Tuning a nanobody against an archaeal ParB/Sulfiredoxin domain protein

The starting design is a 113-residue nanobody that sits against a mostly helical patch of its target, a ParB/Sulfiredoxin domain-containing protein from Archaea.

The target sequence, which may be one domain of the protein: MKDLKLETKILFLNELKSHEQVEKNRLEALTKEIKEDGILKKAIAVDAKNLIIIDGHHRVEALKILGYKKVPVCLFNYNSPLIEIYSFDGGKGISKEEVIKAALAGRKFPPRTTKHMVRLDNGSLVHISELEDNVNIPLENLL

The starting binder: QVQLQESGGGLVQAGGSLRLSCAASGNIDDILYIGWYRQAPGKEREFVAAILFLGLTNYADSVKGRFTISRDNAKNTVYLQMNSLKPEDTAVYYCASNGGEYWGQGTQVTVSS

Structure prediction before any mutation:
């Protein structure tokens, strides 16, 4: 869809704002995986306006643990009505305004609070991670 | 909130060893990992080593084989064993939770030639 996915570029980790807590076991497994791979396979999804992480909180923390300073990001127009937030437990979802307020205030929701979905032109709904670019970037390029 | 307290710094001759400690208190359940960082005068703070909840460790290339990070869960304390110290290791050493969410006050390590 026009103006939804803007560009992919490399940003410093310290420019990004988190809105959701990571899970300890998943973080450790992913950190080991990335270290063994020697590459980062996919860019993370980030809001272009406020640099809020939409998807990729675990990848950001893993890169910090591994001593890297940068990450490839796909920038999205977060205000687009094509981006919808669902809850994983089937309840009423958090609004995009609530996500922005939390991130800017330095507050994080519990894990699995926000499920960012994208409404495609054919009406189907996919997780925003399916729109992240495959970059396969060597970790040494993220120092 | 989390509080971190470093100890064990000091003056040591090149080739010597020191062991740093990082004691954690407060909301310890919020800690995903503990890392050691260091900052030499006039330089940016740099990553040294980290240890995660299940024991995975990672080291900066400059300290691999010389430094060992470990944890005592009963004491909520993380250690950095520094062996074969070089003058280039001279810095203030900081422990931090979750990549810098909370920082200790720092402990000076000075390695004389």
């Amino acid at each position: 869809m026009k103006d939804l996915k803007l560009e992919t570029k490399i940003l410093f980790l310290n420019e990004l704002k988190s809105h959701e807590q990571v899970e300890k076991n998943r973080l450790e497994a992913l950190t080991k995986e990335i270290k063994e791979d020697g590459i980062l396979k996919k860019a993370i999804a980030v809001d272009a306006k406020n640099l809020i992480i939409i998807d990729g909180h675990h990848r950001v923390e893993a890169l910090k643990i591994l001593g890297y300073k940068k990450v490839p990001v796909c920038l999205f127009n977060y205000n687009s009505p094509l981006i919808e937030i669902y809850s994983f437990d089937g309840g009423k979802g958090i609004s995009k305004e609530e996500v922005i307020k939390a991130a800017l205030a330095g507050r994080k929701f519990p894990p699995r609070t926000t499920k960012h979905m994208v409404r495609l032109d054919n009406g189907s709904l996919v997780h925003i991670s399916e729109l992240e670019d495959n970059v396969n970037i060597p970790l040494e390029n993220l120092l | 909130q989390v509080q971190l307290q470093e100890s064990g710094g000091g003056l040591v001759q090149a080739g010597g060893s020191l062991r740093l400690s990082c004691a954690a208190s407060g909301n310890i359940d919020d800690i995903l990992y503990i890392g050691w960082y260091r900052q030499a005068p006039g330089k940016e703070r740099e990553f040294v080593a980290a240890i995660l909840f299940l024991g995975l460790t990672n080291y900066a290339d400059s300290v691999k084989g010389r430094f060992t990070i470990s944890r005592d869960n009963a004491k909520n304390t993380v250690y950095l064993q520094m062996n074969s110290l070089k003058p280039e290791d001279t810095a203030v050493y900081y422990c931090a939770s979750n990549g810098g969410e909370y920082w200790g006050q720092g402990t000076q390590v000075t390695v004389s030639s």

Every structure and every shift in binding here is a computed prediction, unconfirmed by measurement. Numbering runs sequentially along each chain and follows no antibody scheme.

The binder's CDR2 loop lies along the target helix carrying E28, T31, K32 and K35, with its backbone hydrogen bonding to E28 and K35. CDR1 covers target V22, K24 and L27 and reaches E61 and I65 on another helix. From the binder's framework, F47 rests against target I65 and G67, and E44 forms a salt bridge with target K69. Each variant adds one mutation to the running best, which at first is this design.

The first change is L56→V in CDR2, where the leucine lies against target E28, T31 and K32 and its backbone hydrogen bonds to E28. The predicted effect is a far looser hold. Valine keeps the E28 contacts but loses T31 and K32, and binder N58 loses its hydrogen bond to target K35. A shorter side chain that branches right beside the backbone probably fits poorly along this helix.

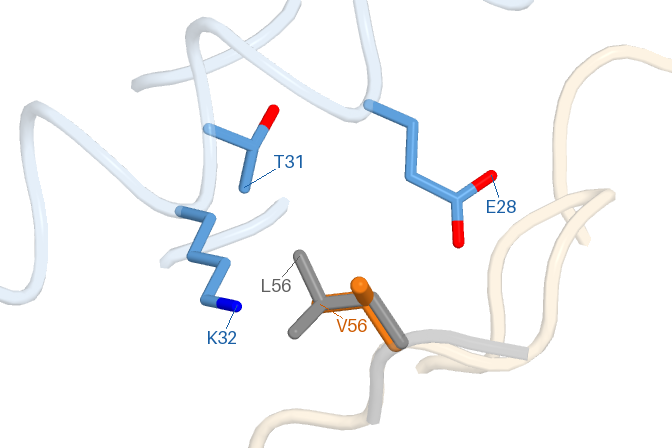
L56→V beside target E28, T31 and K32, with the old side chain in gray, the new one in orange and target residues in blue. Only one of the repeated predictions is pictured each time, with dashes for its possible hydrogen bonds; the description keeps to bonds found in a majority of the models.

In CDR1, I31→A trims an isoleucine that only grazes target K24. After this mutation, the binder is predicted to hold on more loosely than the running best does. Alanine grazes K24 too, but binder D29 loses its backbone hydrogen bond to that lysine, while binder E101 gains a salt bridge with target K108. The isoleucine may matter mainly for shaping its own loop.

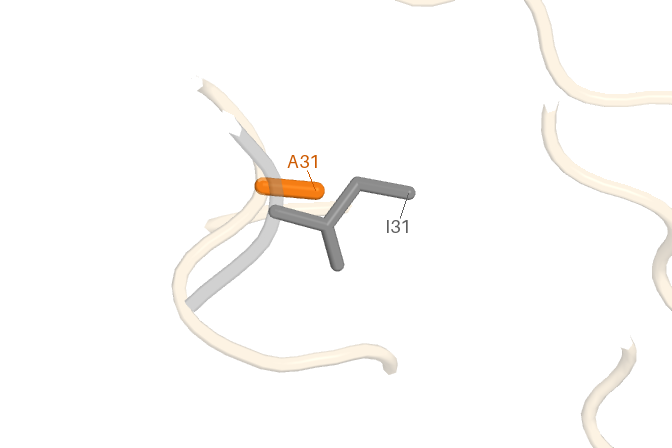
I31→A, with no target residue near enough to be drawn.

L52→F puts an aromatic ring in place of a CDR2 leucine that touches target E28 and I65. Carrying it, the binder is expected to bind far worse than the running best. No reliable bound arrangement emerges, so there are no new contacts to read. The ring may lack room in these surroundings.

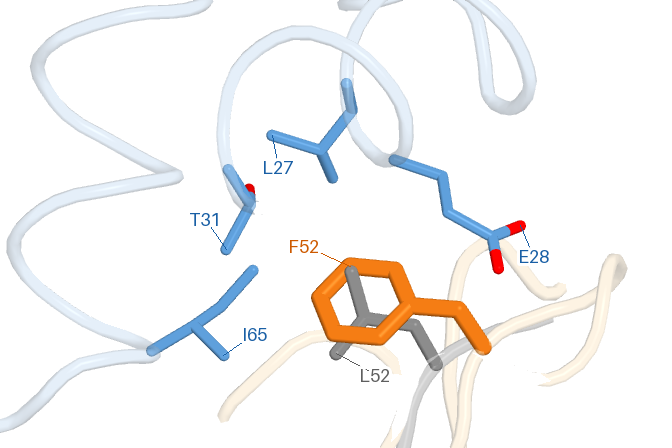
L52→F with target L27, E28, T31 and I65.

The next change, Y33→A, removes a CDR1 tyrosine that hydrogen bonds to target E61 and leans on I65. The modelled effect is a tighter hold, and this variant becomes the running best. Alanine gives up the hydrogen bond but still touches I65. Binder L32 now reaches target E61, binder F47 shifts from target I65 to L66, and binder N58 loses its hydrogen bonds to target K35 and I65. The tyrosine's bulk may have cost more than its hydrogen bond was worth.

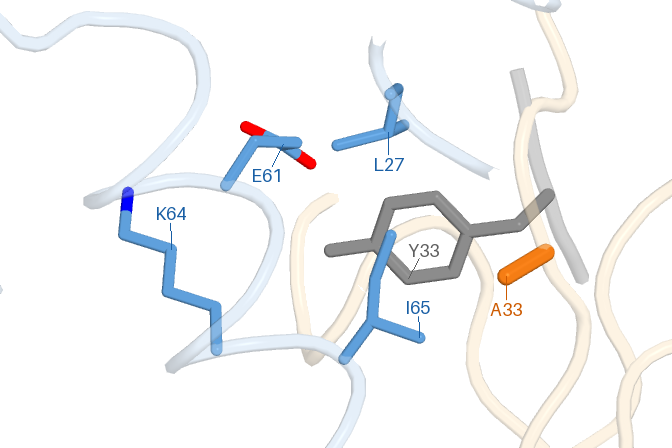
Y33→A with target L27, E61, K64 and I65.

With A33 in place, L52→F comes up again, replacing a leucine that now touches target E28, T31 and I65. After the swap, the binder is predicted to hold on more tightly than the running best does, so F52 is carried forward with A33. The ring keeps those contacts and adds target L27. Binder Y37 gains a hydrogen bond to the backbone of target I65, while binder T57 and N58 lose theirs to target K35 and L66. The two F52 variants differ only at position 33, which suggests that removing the tyrosine makes room for the ring between the helices.

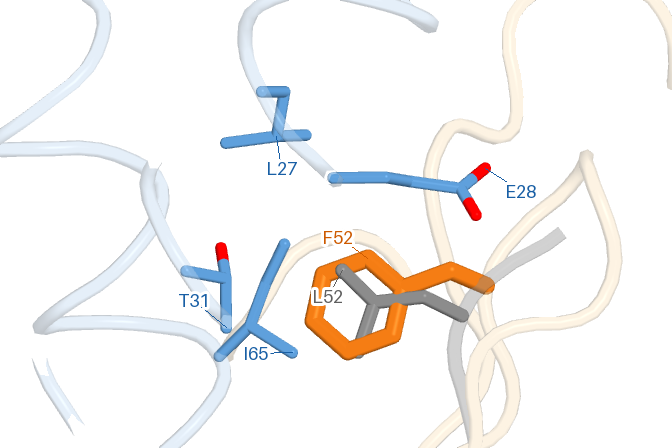
L52→F in the A33 design, with target L27, E28, T31 and I65.

L32→Y enlarges a CDR1 leucine nestled among target V22, K24, L27 and E61. With tyrosine there, the binder is computed to bind worse than the running best. The new side chain hydrogen bonds to target E61 and reaches I65, but binder F52 loses target L27 and binder Y37 loses its bond to I65. The larger ring seems to make its contacts at its neighbors' expense.

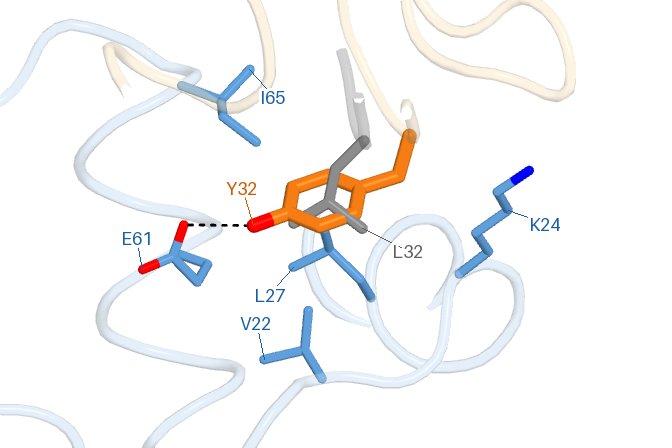
L32→Y with target V22, K24, L27, E61 and I65.

Over in CDR3, the change is G99→D, at a glycine that just brushes target K64 and I65. The predicted hold is far looser, and the binder cannot be placed on the target with confidence. Aspartate could in principle pair with K64, but the spot may be too tight for a side chain, or too close to target E61 for another negative charge.

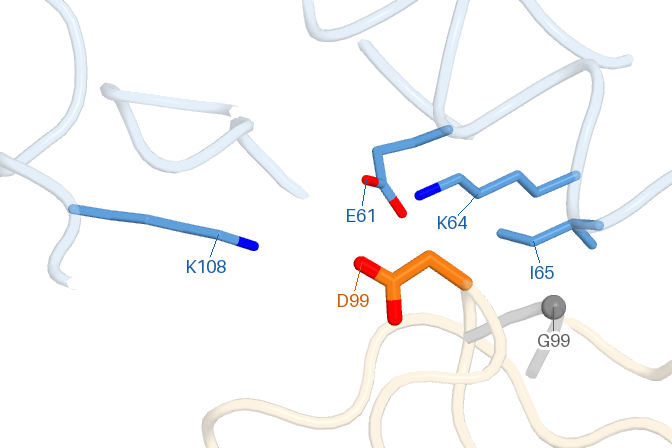
G99→D with target E61, K64, I65 and K108.

L32→G removes the binder side chain that meets target V22, K24, L27 and E61. After this mutation, the binder is expected to hold on more loosely than the running best does. Glycine makes only faint contact with K24, and CDR2 shifts too: L54 leaves target N25, while T57 and N58 form hydrogen bonds to target K35. Lost packing could be responsible, as could the flexibility glycine brings to a loop.

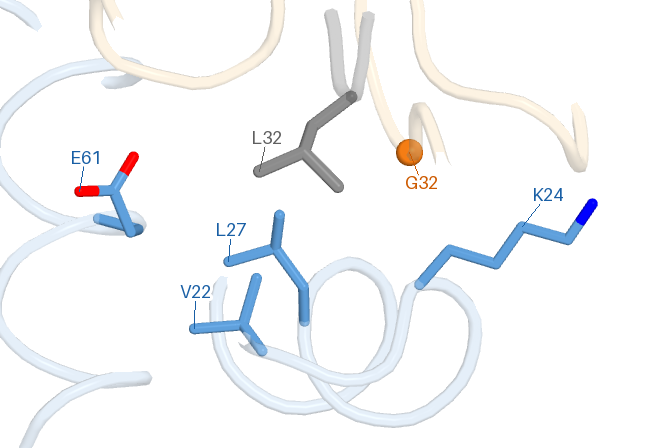
L32→G with target V22, K24, L27 and E61.

G55→R adds a long, positive side chain at a CDR2 glycine that now only skims target E28. Carrying it, the binder is predicted to bind worse than the running best. The arginine bonds to E28 through its backbone and forms no salt bridge. Binder T57 and N58 regain hydrogen bonds to target K35 and L66, while binder Y37 loses its bond to target I65. The loop may prefer a bend that glycine adopts most easily.

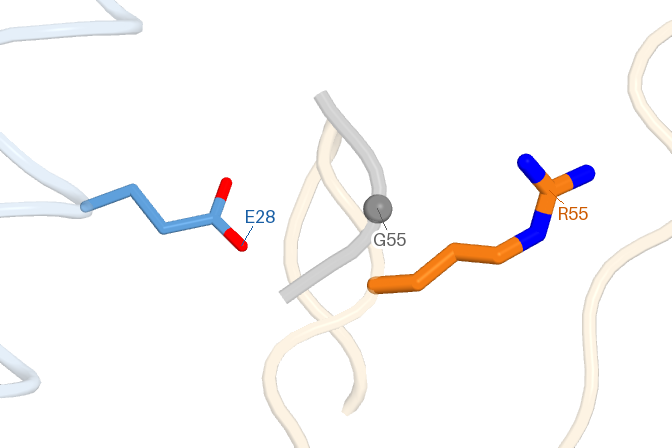
G55→R beside target E28.

Another change, F52→Y, adds a hydroxyl to the binder ring lodged among target L27, E28, T31 and I65. The computed effect is a far looser hold, with no trustworthy bound structure. A plausible reason is that this largely nonpolar space offers the hydroxyl neither room nor a partner to replace the water it must shed.

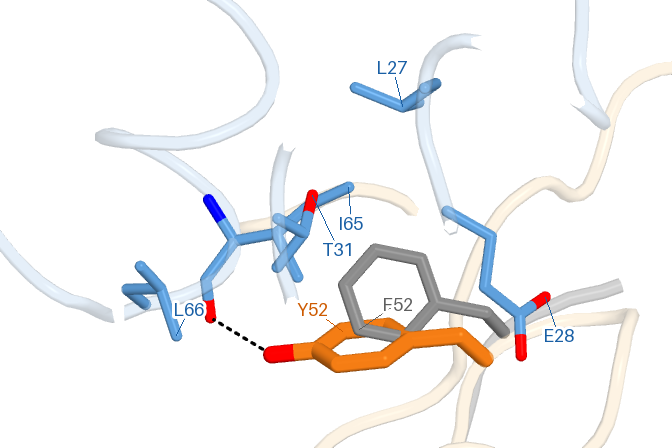
F52→Y with target L27, E28, T31, I65 and L66.

L56→Q replaces a binder leucine that now lies against target E28 and T31, its backbone still bonded to E28. After the swap, the binder is predicted to hold on about as tightly as the running best does, and leucine stays. Glutamine loses T31 but keeps the E28 contacts and adds a hydrogen bond to that residue's backbone. Set beside the earlier valine, this suggests that reach and the lack of a branch next to the backbone matter more here than greasiness.

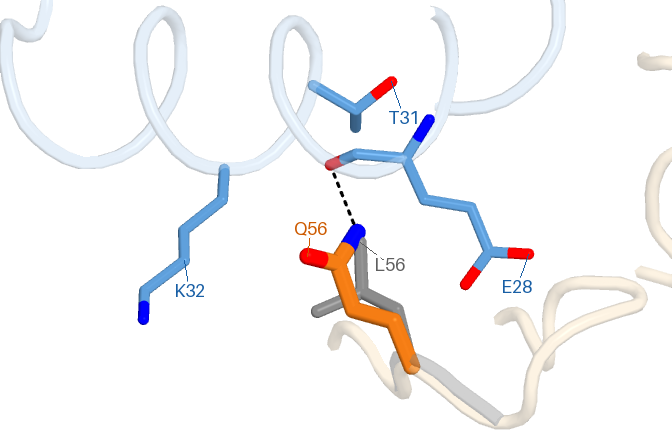
L56→Q with target E28, T31 and K32.

L54→V shortens a CDR2 leucine that rests on target N25 and E28 and hydrogen bonds to E28 through its backbone. With valine, the binder is expected to bind far worse than the running best, and its position on the target becomes uncertain. Valine may be too short, or its early branch may disturb the backbone that grips E28.

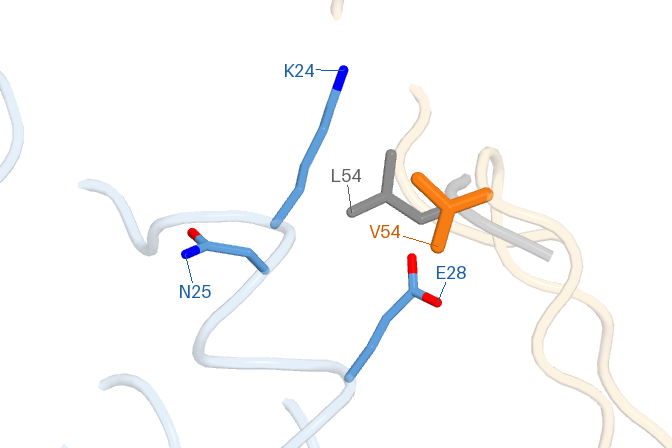
L54→V laid onto the earlier design's pose, with target K24, N25 and E28.

The change L54→I keeps the size of that same leucine on target N25 and E28 but moves its branch. The predicted hold is far looser, again without a dependable bound structure. Isoleucine and valine both branch at the first side-chain carbon, so shape is a likelier explanation than size.

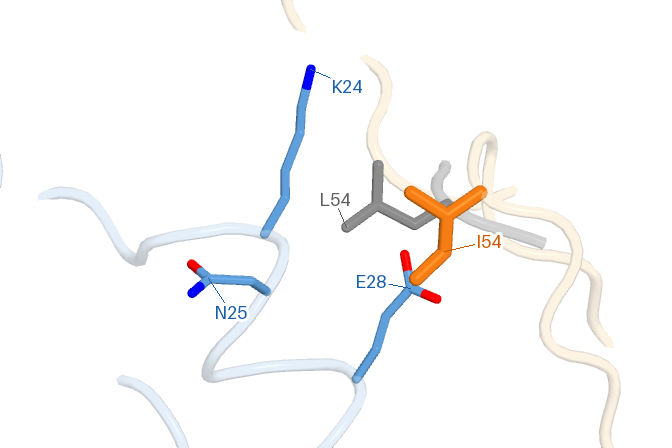
L54→I laid onto the earlier design's pose, with target K24, N25 and E28.

L32→S puts a small polar residue where the binder's leucine meets target V22, K24, L27 and E61. After this mutation, the modelled hold is about as tight as that of the running best, which keeps its leucine. Serine only brushes V22, K24 and L27, while binder I31 gains a backbone hydrogen bond to target K24. The leucine's packing therefore looks replaceable, and glycine's trouble may have more to do with flexibility.

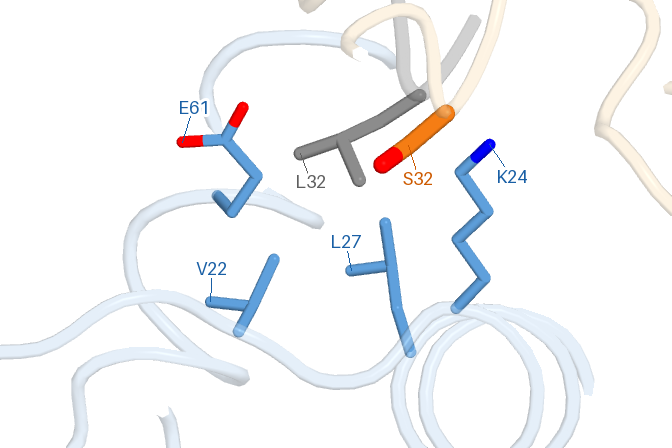
L32→S with target V22, K24, L27 and E61.

A50→G takes the methyl group from a CDR2 alanine in glancing contact with target I65. Carrying glycine, the binder is predicted to bind far worse than the running best. The position no longer makes consistent contact, binder Y37 loses its bond to target I65, and binder T57 regains its bond to target K35. These small shifts do not explain so large a drop, though the methyl may support the binder's own structure.

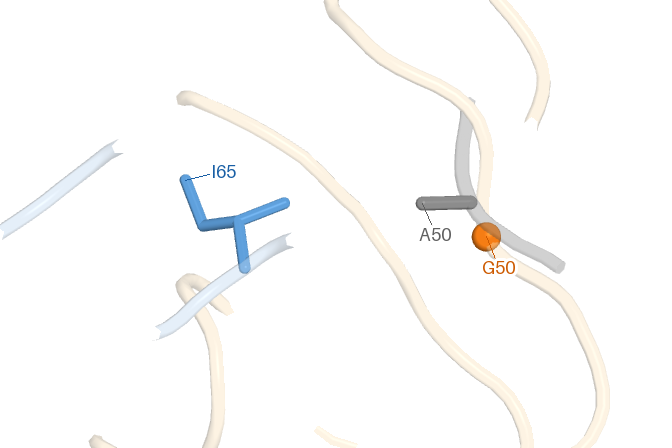
A50→G beside target I65.

The change G55→H brings a ring to the CDR2 glycine at the edge of target E28. The expected effect is a looser hold. Like arginine, histidine bonds to E28 through its backbone, and binder Y37 loses its bond to target I65. Hydrogen bonds appear from binder I31 to target K24 and from binder T57 and N58 to target K35, apparently without making up the cost. Similar results from such different side chains point to a preference for glycine.

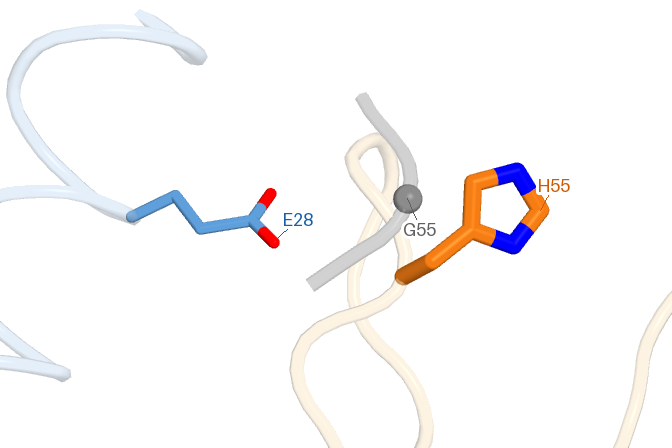
G55→H beside target E28.

N58→L swaps a polar CDR2 residue, now touching target K35 and L66 without hydrogen bonding to either, for a nonpolar one of similar size. After the swap, the binder is predicted to hold on more tightly than the running best does, and L58 is kept. Leucine lies along target T31, K32 and K35, and K35 gains a hydrogen bond with the backbone of binder Y59 and a salt bridge with binder D61. Some contacts go, including binder D29's bond to target K24 and binder F52's contact with target L27. Lysines have long, greasy stems, and leucine probably suits those stems while leaving the charged tip of K35 free to pair.

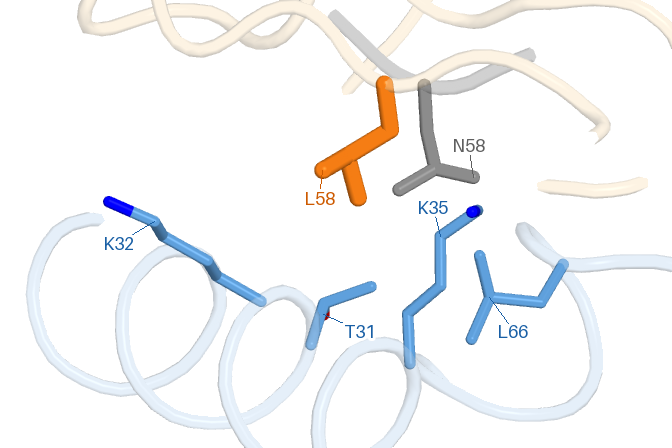
N58→L with target T31, K32, K35 and L66.

The best design overall combines Y33→A, L52→F and N58→L. It is predicted to bind far better than the starting design, and its interface is modelled with confidence.

Its sequence: QVQLQESGGGLVQAGGSLRLSCAASGNIDDILAIGWYRQAPGKEREFVAAIFFLGLTLYADSVKGRFTISRDNAKNTVYLQMNSLKPEDTAVYYCASNGGEYWGQGTQVTVSS

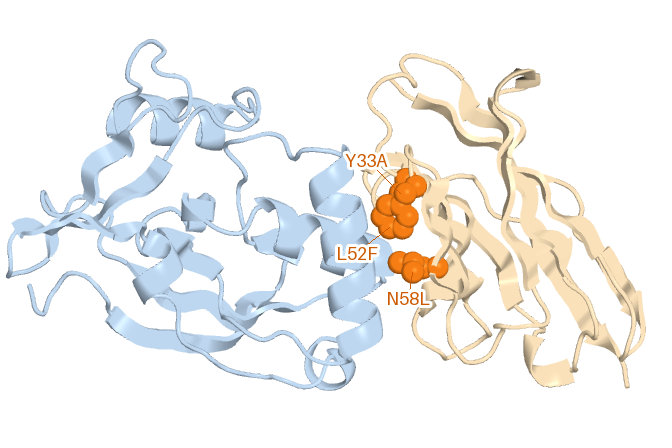
The whole final complex, with the target in pale blue, the binder in pale orange and the side chains that differ from the start as orange spheres.

For this target, the predictions favor a binder that grips target E28 with the backbone of CDR2 residues 53, 54 and 56 and lays nonpolar side chains along the helices. They favor phenylalanine at binder position 52, against target E28, T31 and I65, provided a small residue such as alanine sits at 33. Binder position 58 does better with leucine over target T31, K32 and K35, position 54 prefers leucine, 55 prefers glycine, and 56 takes leucine or glutamine. In CDR1, position 32 accepts leucine or serine. Around this core, binder Y37 and F47 meet target I65 and L66, and binder E44 and D61 pair with target K69 and K35, though no variant tests those framework residues.

The substitutions the predictions disfavor in the binder are side chains branched next to the backbone at 54 or 56, tyrosine at 32 or 52, glycine at 32 or 50, arginine or histidine at 55, alanine at 31 and aspartate at 99. Several of those positions hardly touch the target, so light contact is no sign that a residue is free to change.